The target is a MoaD/ThiS family protein from Actinomycetes.

Target sequence: MPAVTVLIPTLLRPYLDGRSEIGVDLPARGDLSSVLDTLCEGRPLLEQRIRAETGALRRYVNIFVDGEDVRRLGGLDTEVLPGATVMIIQSVAGG

Starting antibody Fv, numbered sequentially along each chain: VH: EVQLVQSGAEVKKPGESLKISCKGSGYTLDNSAMGWVRQMPGKGLEWMGIILILVSSTRYSPSFQGQVTISADKSITTAYLQWSSLKASDTAMYYCARILITLESPWADLWGQGTLVTVSS VL: DIVMTQTPLSSPVTLGQPASISCRSSQSLLNSEGKQELSWLQQRPGQPPRLLIYEASTRFSGVPDRFSGSGAGTDFTLKISRVEAEDVGVYYCMQTDELPFTFGGGTKVEIK

Backbone model:
């Protein structure tokens, strides 16, 4: 199955062995929440940097699925299709 | 050495268009944003809007929404502020500022030198 | 929008004496990470602003220790323990808790 490509911002790369991108197998639900669950599996410090204890995205973590800001879509429920690119950016602005 | 360099001062007439720039050097795009701040003569500072240069994603302060255009060219790490039709009330100093992000809080740690825009008949 | 109210508007100070600037926000600036999202900026005459203090009390790199910030919630203070000639300028508080970021009206520090 085609993987989802997750682009990793500079400050998060130490939690992923320095990688700037990582392939994530598409989960059964096919949503952003499931992509992040897979990305953060076994990596509680990475999870802590991306989502609050409530499970919500941290305020200054912005995620784009195929160039579209998920906060303008379904948030963590945003559909992620096979071959999609998920870009994680740490910034104040969402589009 | 991280710095922000703005384009030079402008003298314009009402109704003219204008695009000014702010070029950043030596910083990482995926953990910062670029903002524009207006300072009218003798007045304080006001945020106009911010842009994530990496993805050209812009958020305007409400009073500036529809009044200006903020854009970027990531290949040269440059943000732009643009008017389609200047007014005399646009006369001001315009600063760009880098907003650096950690996971915990943002702060505006680096400021451009300013671009004076004078709009008069 | 969060309203930021600074006092005083002008603070004439004898050289070597302390100065104190107050900033009040219309809502708490404490974020979910436990940080006070309040910065202090200095704008010397004819210069762009520069960052002095972030997170209410943390001095930015290169800022002299005569500058200190304190406060929490809605009430914040910038102190200059001994004002020097180079400290003349306008000081702004700025909240970074929610967009749009907003500034206080500024406090002019000048030598009398």
């Amino acid at each position: 199955m085609p993987a989802v490509t997750v682009l990793i911002p500079t400050l998060l790369r130490p939690y992923l062995d320095g990688r700037s991108e990582i392939g994530v197998d598409l989960p059964a639900r096919g949503d952003l929440s499931s992509v992040l669950d897979t990305l953060c599996e076994g990596r509680p410090l990475l999870e802590q940097r991306i989502r609050a204890e409530t499970g919500a995205l941290r305020r200054y973590v912005n995620i784009f699925v195929d160039g579209e800001d998920v906060r303008r879509l379904g948030g963590l429920d945003t559909e992620v299709l096979p071959g999609a690119t998920v870009m994680i950016i740490q910034s104040v602005a969402g589009g | 050495e991280v710095q922000l360099v703005q384009s030079g001062a402008e003298v314009k007439k009402p109704g003219e268009s204008l695009k000014i720039s702010c070029k950043g050097s030596g910083y990482t795009l995926d953990n910062s944003a670029m903002g524009w701040v207006r300072q009218m003569p003798g007045k304080g500072l006001e945020w106009m809007g911010i842009i994530l240069i990496l993805v050209s994603s812009t958020r305007y302060s409400p009073s500036f929404q529809g009044q200006v255009t903020i854009s970027a060219d990531k290949s040269i790490t440059t943000a732009y502020l643009q008017w389609s039709s200047l007014k005399a009330s646009d006369t001001a100093m315009y600063y760009c500022a880098r907003i650096l992000i950690t996971l915990e809080s943002p702060w505006a740690d680096l400021w451009g030198q300013g671009t004076l825009v004078t709009v008069s008949s | 929008d969060i309203v930021m109210t600074q006092t005083p508007l002008s603070s004439p100070v004898t050289l070597g004496q302390p100065a104190s600037i107050s900033c009040r926000s219309s809502q708490s600036l404490l974020n979910s990470e436990g940080k006070q999202e309040l910065s202090w900026l200095q704008q010397r005459p004819g210069q762009p602003p520069r960052l002095l203090i972030y997170e209410a009390s943390t001095r930015f790199s290169g800022v002299p220790d005569r500058f200190s910030g304190s406060g929490a919630g809605t009430d914040f203070t910038l102190k200059i323990s001994r004002v020097e000639a180079e400290d003349v300028g306008v000081y702004y508080c700025m909240q970074t808790d929610e967009l749009p970021f907003t500034f206080g009206g500024g406090t002019k520090v000048e030598i009398k």

All structures and outcomes here are predicted by computation, and none has been measured.

## Round 1: VH Leu54

The first mutation changes VH leucine 54 to phenylalanine in CDR-H2, where the leucine only grazes target Met87 and Ile89. The calculation disfavors it, and the starting design remains the baseline. No reliable pose emerges, so crowding by the larger ring is only a possible explanation.

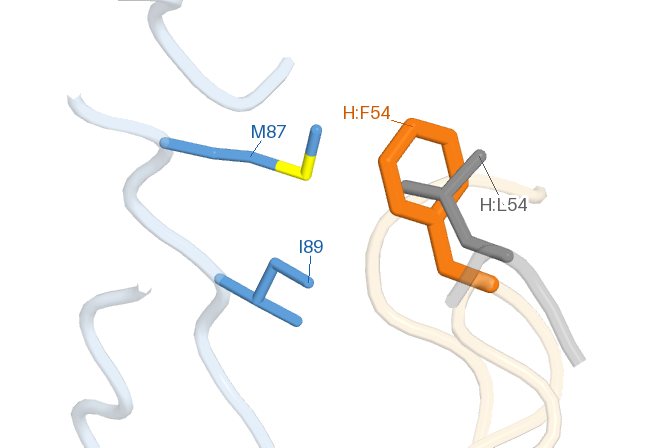
VH leucine 54 (gray) to phenylalanine (orange), with target Met87 and Ile89 (blue). In every panel, a dashed line is a polar contact in that particular model; the description keeps to bonds found in a majority of the models.

## Round 2: VH Ile50 and Pro106

VH isoleucine 50 to glycine, in CDR-H2, accompanies VH proline 106 to threonine, in CDR-H3. Both original residues rest against target Val92, and the proline also meets Tyr60. The pair is favored and becomes the baseline.

Gly50 makes no lasting contact, and Thr106 only brushes the proline's partners. Elsewhere, VH Asn31 reaches target Gln90, VL Asn31 hydrogen-bonds to target Tyr60, and VH Val55 leaves target Met87. This comparison cannot credit either mutation alone.

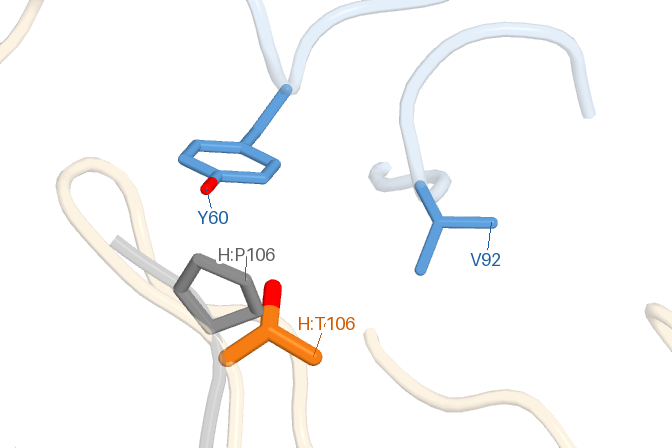
VH proline 106 to threonine, with target Tyr60 and Val92.

## Round 3: VH Arg59

Mutating VH arginine 59 to threonine removes a CDR-H2 side chain that hydrogen-bonds to the target's Gly94 backbone but lies near its like-charged Arg72. The change is disfavored. Thr59 merely skims target Gly95, and VH Asn31 loses target Gln90. The arginine's reach to the backbone apparently outweighs any repulsion.

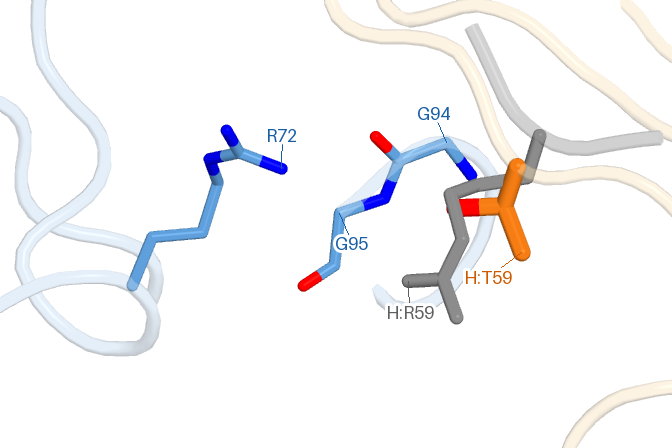
VH arginine 59 to threonine, with target Arg72, Gly94 and Gly95.

## Round 4: VH Thr28 and VL Gln36

This round combines VH threonine 28 to aspartate (CDR-H1) with VL glutamine 36 to asparagine (CDR-L1). The threonine lightly touches target Thr10, while the glutamine has no regular partner. The calculation is indifferent, and the baseline stays. Both replacements are as weakly engaged as before, which probably explains the tie.

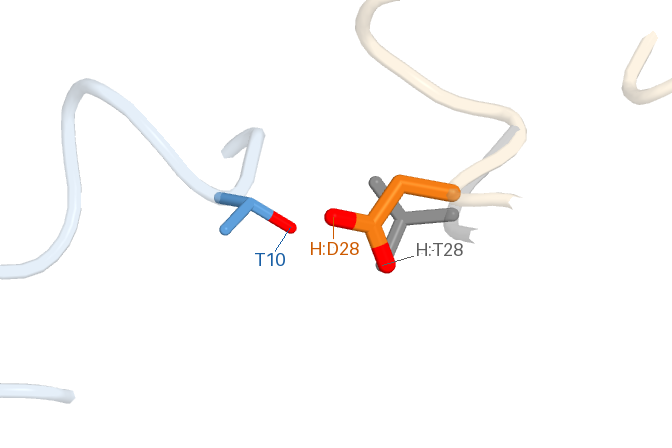
VH threonine 28 to aspartate, with target Thr10.

## Round 5: VH Asn31 and Gly50

VH asparagine 31 to aspartate comes with VH glycine 50 to isoleucine. The asparagine, in CDR-H1, lies against target Leu11 and Gln90, whereas the glycine holds nothing steadily. The combination is strongly disfavored and yields no dependable pose. A charge beside the nonpolar Leu11 could be costly, but this round alone cannot separate the mutations.

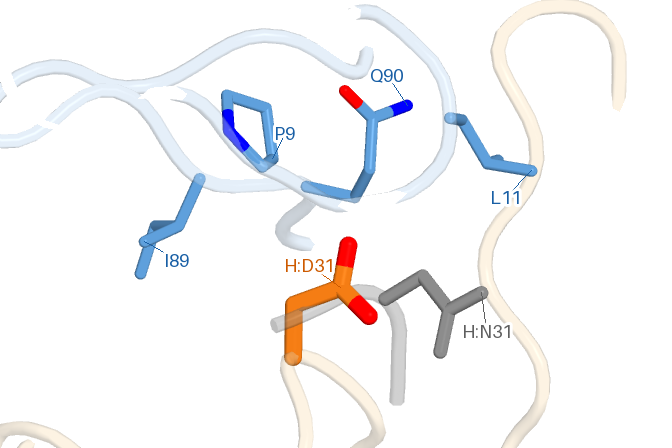
VH asparagine 31 to aspartate, laid onto the earlier pose, with target Pro9, Leu11, Ile89 and Gln90.

## Round 6: VH Ser105 and VL Asn31

Two aromatic groups enter through VH serine 105 to tryptophan (CDR-H3) and VL asparagine 31 to phenylalanine (CDR-L1). The serine grazes target Tyr60, while the asparagine hydrogen-bonds to it and leans on target Arg59. The calculation strongly disfavors the pair and cannot place the complex reliably. Phenylalanine cannot keep the side-chain hydrogen bond, and either ring might crowd the tyrosine.

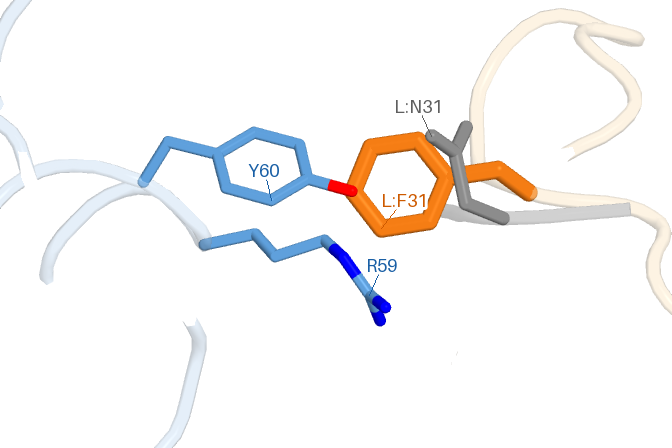
VL asparagine 31 to phenylalanine, laid onto the earlier pose, with target Arg59 and Tyr60.

## Round 7: VH Thr28

VH threonine 28 to aspartate now appears alone, at a position in marginal contact with target Thr10. It is neither favored nor disfavored, and is not kept. Asp28 packs against Thr10 and hydrogen-bonds to it, but VH Asn31 loses target Leu11. The gain and loss may cancel.

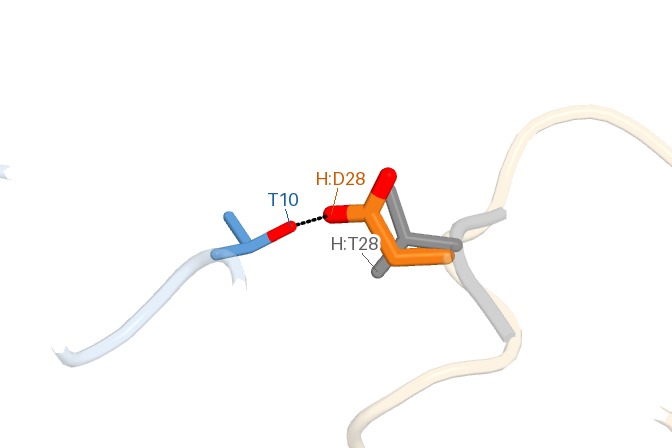
VH threonine 28 to aspartate, beside target Thr10.

## Round 8: VH Ser57

In CDR-H2, VH serine 57 to aspartate replaces a residue that just reaches target Phe64 and Gly95. The calculation disfavors the mutation.

Asp57 meets Phe64 and forms a salt bridge with target Arg72, but also approaches the negative target Asp69. Meanwhile, VH Arg59 pairs with Asp69 and releases the target's Gly94 backbone. As in round 3, losing that bond may matter, and new salt bridges need not compensate.

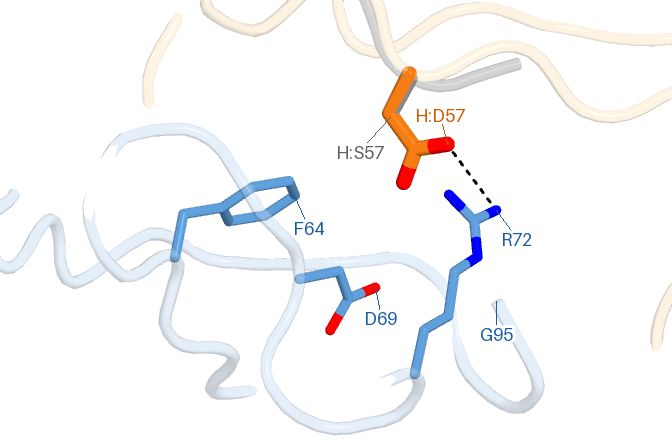
VH serine 57 to aspartate, with target Phe64, Asp69, Arg72 and Gly95.

## Round 9: VH Ile99 and VL Asn31

VH isoleucine 99 to leucine, in CDR-H3, is paired with VL asparagine 31 to glutamate. The isoleucine brushes target Val92, and the asparagine engages target Arg59 and Tyr60. This variant is heavily disfavored. With no trustworthy pose, contacts cannot show whether the altered branching, the longer acidic side chain or both are responsible.

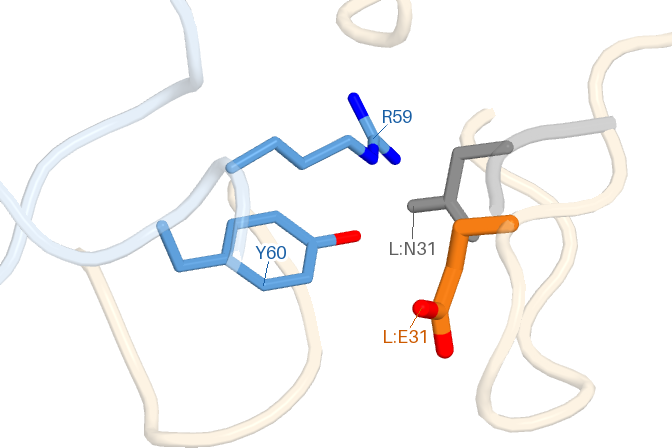
VL asparagine 31 to glutamate, with target Arg59 and Tyr60.

## Round 10: VH Gly50

VH glycine 50 to isoleucine, by itself, restores the starting residue at a position now lacking steady contact. Favored by the calculation, it becomes the baseline. Ile50 again covers target Val92, apparently a better nonpolar fit, although VL Leu99 and Phe101 lose their hold on that valine.

Only VH Thr106 now differs from the start, so it is beneficial by itself. The result also points to VH Asp31 as the liability in round 5.

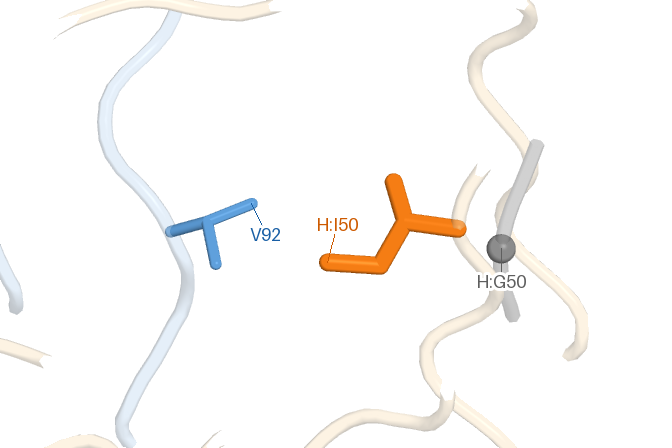
VH glycine 50 to isoleucine, with target Val92.

## Round 11: VH Leu52

VH leucine 52 to glutamine alters a CDR-H2 residue that sits against target Ser91. The calculation favors the change, which joins the baseline. Gln52 retains the packing and hydrogen-bonds to Ser91 and the target's Gln90 backbone, while VH Thr28 settles against target Thr10. The amide probably satisfies polar groups that leucine could only cover.

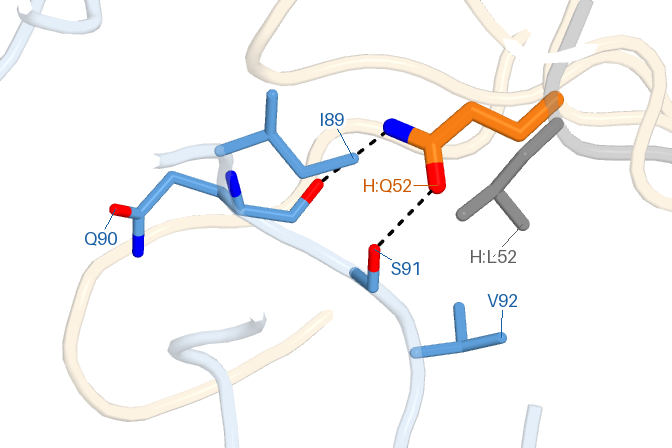
VH leucine 52 to glutamine, with target Ile89, Gln90, Ser91 and Val92.

## Round 12: VH Glu104

VH glutamate 104 to aspartate shortens a CDR-H3 side chain that skims target Arg58 and Tyr60. The calculation shows no clear preference, so glutamate stays. Asp104 grazes only Tyr60, suggesting that little depends on the length of this acid.

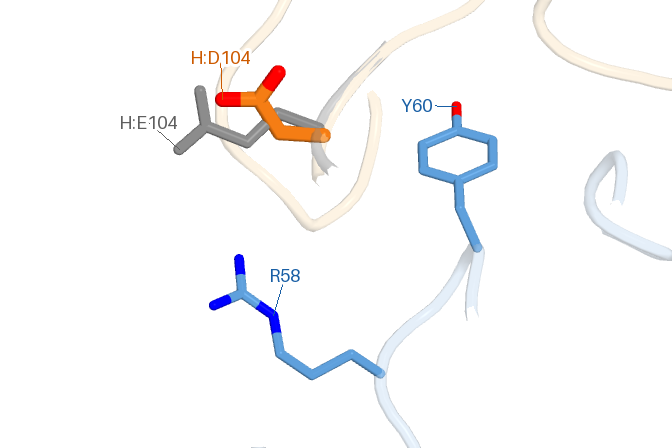
VH glutamate 104 to aspartate, with target Arg58 and Tyr60.

## Round 13: VH Asn31 and Gln52

The mutations are VH asparagine 31 to threonine and VH glutamine 52 to glutamate. The asparagine contacts target Leu11 and Gln90, and the glutamine bonds to target Ser91 and the Gln90 backbone. Together they are strongly disfavored.

Thr31 keeps only Leu11. Glu52 holds Ser91 but shifts its backbone bond to target Val92, which VH Ile50 no longer covers. Both positions thus abandon Gln90, a plausible cause, though their shares are unknown.

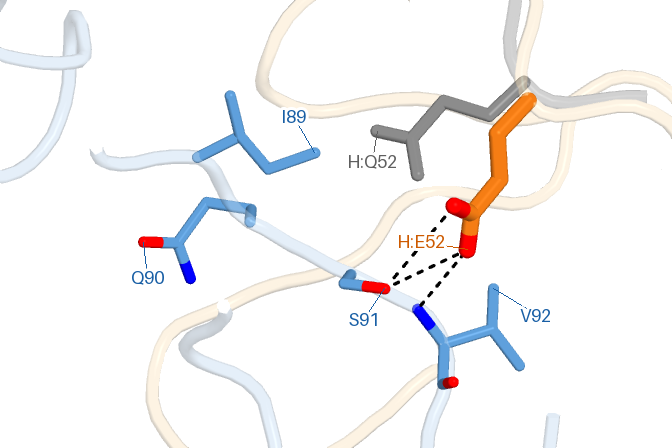
VH glutamine 52 to glutamate, with target Ile89, Gln90, Ser91 and Val92.

## Round 14: VL Ser32

VL serine 32 to aspartate adds a charge in CDR-L1, where the serine scarcely reaches target Arg59. The result is about level with the baseline, which stands. Asp32 packs against that arginine and forms a salt bridge, whose benefit may be offset by the cost of shedding water.

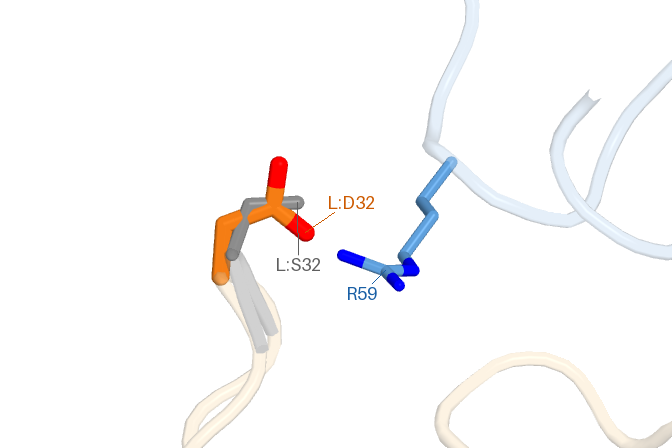
VL serine 32 to aspartate, with target Arg59.

## Round 15: VH Val55 and VL Asn31

VH valine 55 to isoleucine accompanies VL asparagine 31 to aspartate. The valine, in CDR-H2, rests on target Phe64 and Ile89, and the asparagine contacts target Arg59 and Tyr60. The calculation favors neither design, leaving the baseline unchanged.

Both replacements preserve these contacts. Asp31 adds a salt bridge to target Arg59, and VL Glu33 bonds to that residue's backbone. Extra charge pairing here again seems to add little.

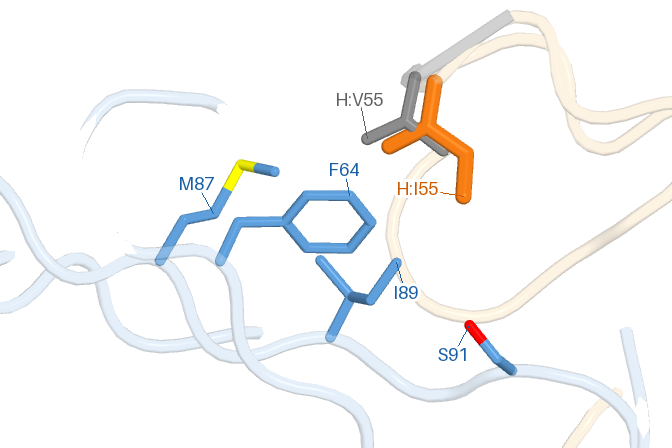
VH valine 55 to isoleucine, with target Phe64, Met87, Ile89 and Ser91.

## Round 16: VH Gln52 and Thr106

VH glutamine 52 to aspartate is combined with VH threonine 106 to proline. The glutamine links target Gln90 and Ser91, and the threonine now lies against target Tyr60. The calculation disfavors the pair by a wide margin.

Pro106 contacts target Tyr60 and Val92, but Asp52 loses the hydrogen bonds, perhaps because it is shorter and lacks a donor. VH Ile50, VH Arg59 and VL Glu33 also lose target Val92, Gly94 and Tyr60, respectively. Both mutations may contribute.

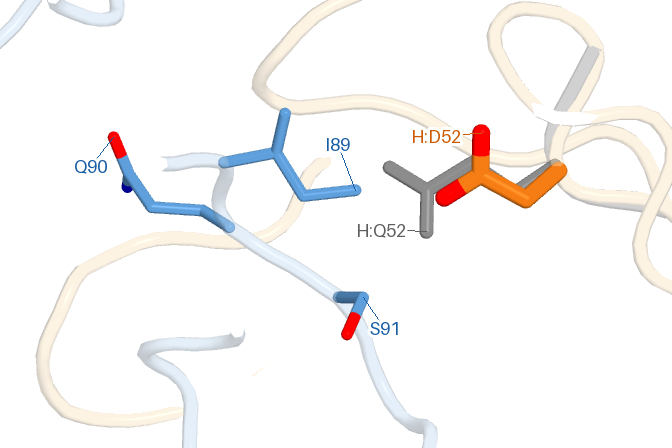
VH glutamine 52 to aspartate, with target Ile89, Gln90 and Ser91.

## Round 17: VL Glu33

VL glutamate 33 to lysine reverses the charge of a CDR-L1 residue that forms a salt bridge with target Arg58 and touches Tyr60. It is strongly disfavored. Lys33 keeps the tyrosine contact but loses the bridge, probably the main cost. Farther away, VH Thr28 leaves target Thr10, VH Asn31 leaves target Gln90, and VH Gln52 loses its bond to target Ser91.

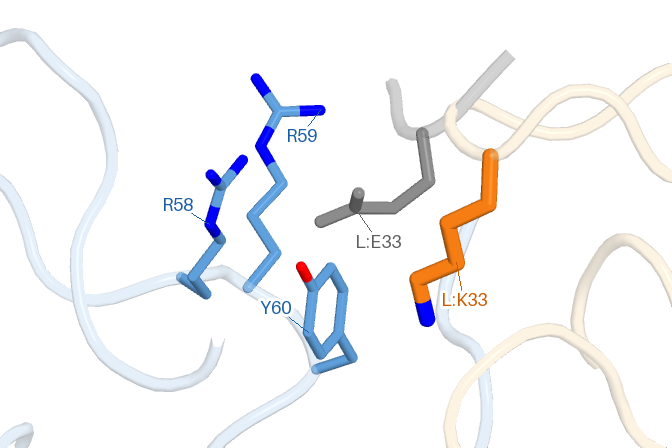
VL glutamate 33 to lysine, with target Arg58, Arg59 and Tyr60.

## Round 18: VL Ser32

VL serine 32 to threonine adds a methyl group at the fringe of target Arg59. The calculation rates the two designs about equally, and serine stays. Thr32 makes the same glancing contact, consistent with a tolerant position.

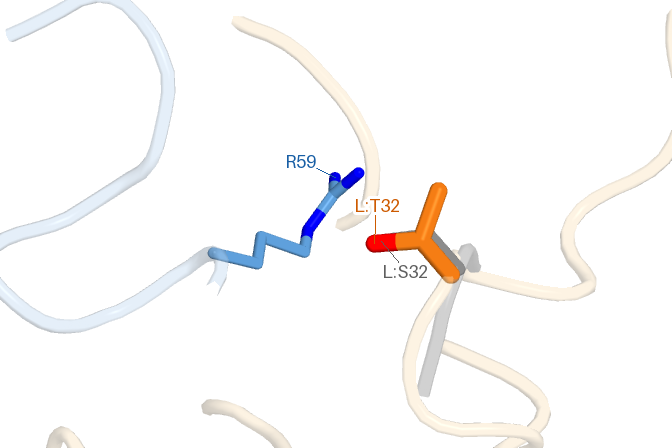
VL serine 32 to threonine, with target Arg59.

## What the predictions favor

The best design is the baseline from round 11, carrying VH leucine 52 to glutamine and VH proline 106 to threonine. It is strongly favored over the start, and its interface is predicted with confidence.

Final sequence: VH: EVQLVQSGAEVKKPGESLKISCKGSGYTLDNSAMGWVRQMPGKGLEWMGIIQILVSSTRYSPSFQGQVTISADKSITTAYLQWSSLKASDTAMYYCARILITLESTWADLWGQGTLVTVSS VL: DIVMTQTPLSSPVTLGQPASISCRSSQSLLNSEGKQELSWLQQRPGQPPRLLIYEASTRFSGVPDRFSGSGAGTDFTLKISRVEAEDVGVYYCMQTDELPFTFGGGTKVEIK

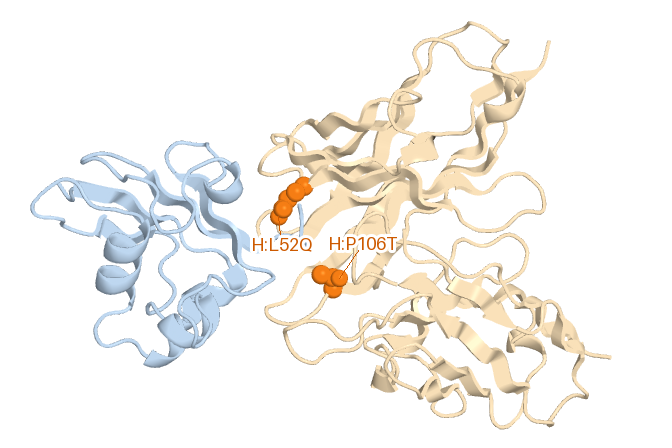
The whole final complex, with the target pale blue, the binder pale orange, and the mutated VH Gln52 and Thr106 side chains as orange spheres.

The predictions favor a binder that grips the target's Gln90 to Gly94 stretch with both polar and nonpolar groups. Neutral amides suit VH positions 31 and 52, VH Ile50 and Ile101 cover target Val92, and the long VH Arg59 reaches the Gly94 backbone. Alongside, VH Asp30 bonds to target Thr10, Arg13 and Gln90, though it is never varied, and a branched nonpolar residue at VH 55 meets target Phe64 and Ile89.

Around the target's Arg58 to Tyr60 loop, the calculation prefers threonine to proline at VH 106 and an acid to a base at VL 33. A short hydrogen-bonding side chain fits VL 31, supported by the untested VL Glu37 and Asp97.

The predictions argue against aspartate at VH 31 or 57, phenylalanine at VH 54 and threonine at VH 59. Acids at VH 52 and large rings beside target Tyr60 also look unfavorable, though they appear only in paired mutations. Added salt bridges bring no clear predicted gain, whereas matching the target's backbone with a neutral hydrogen-bond partner does.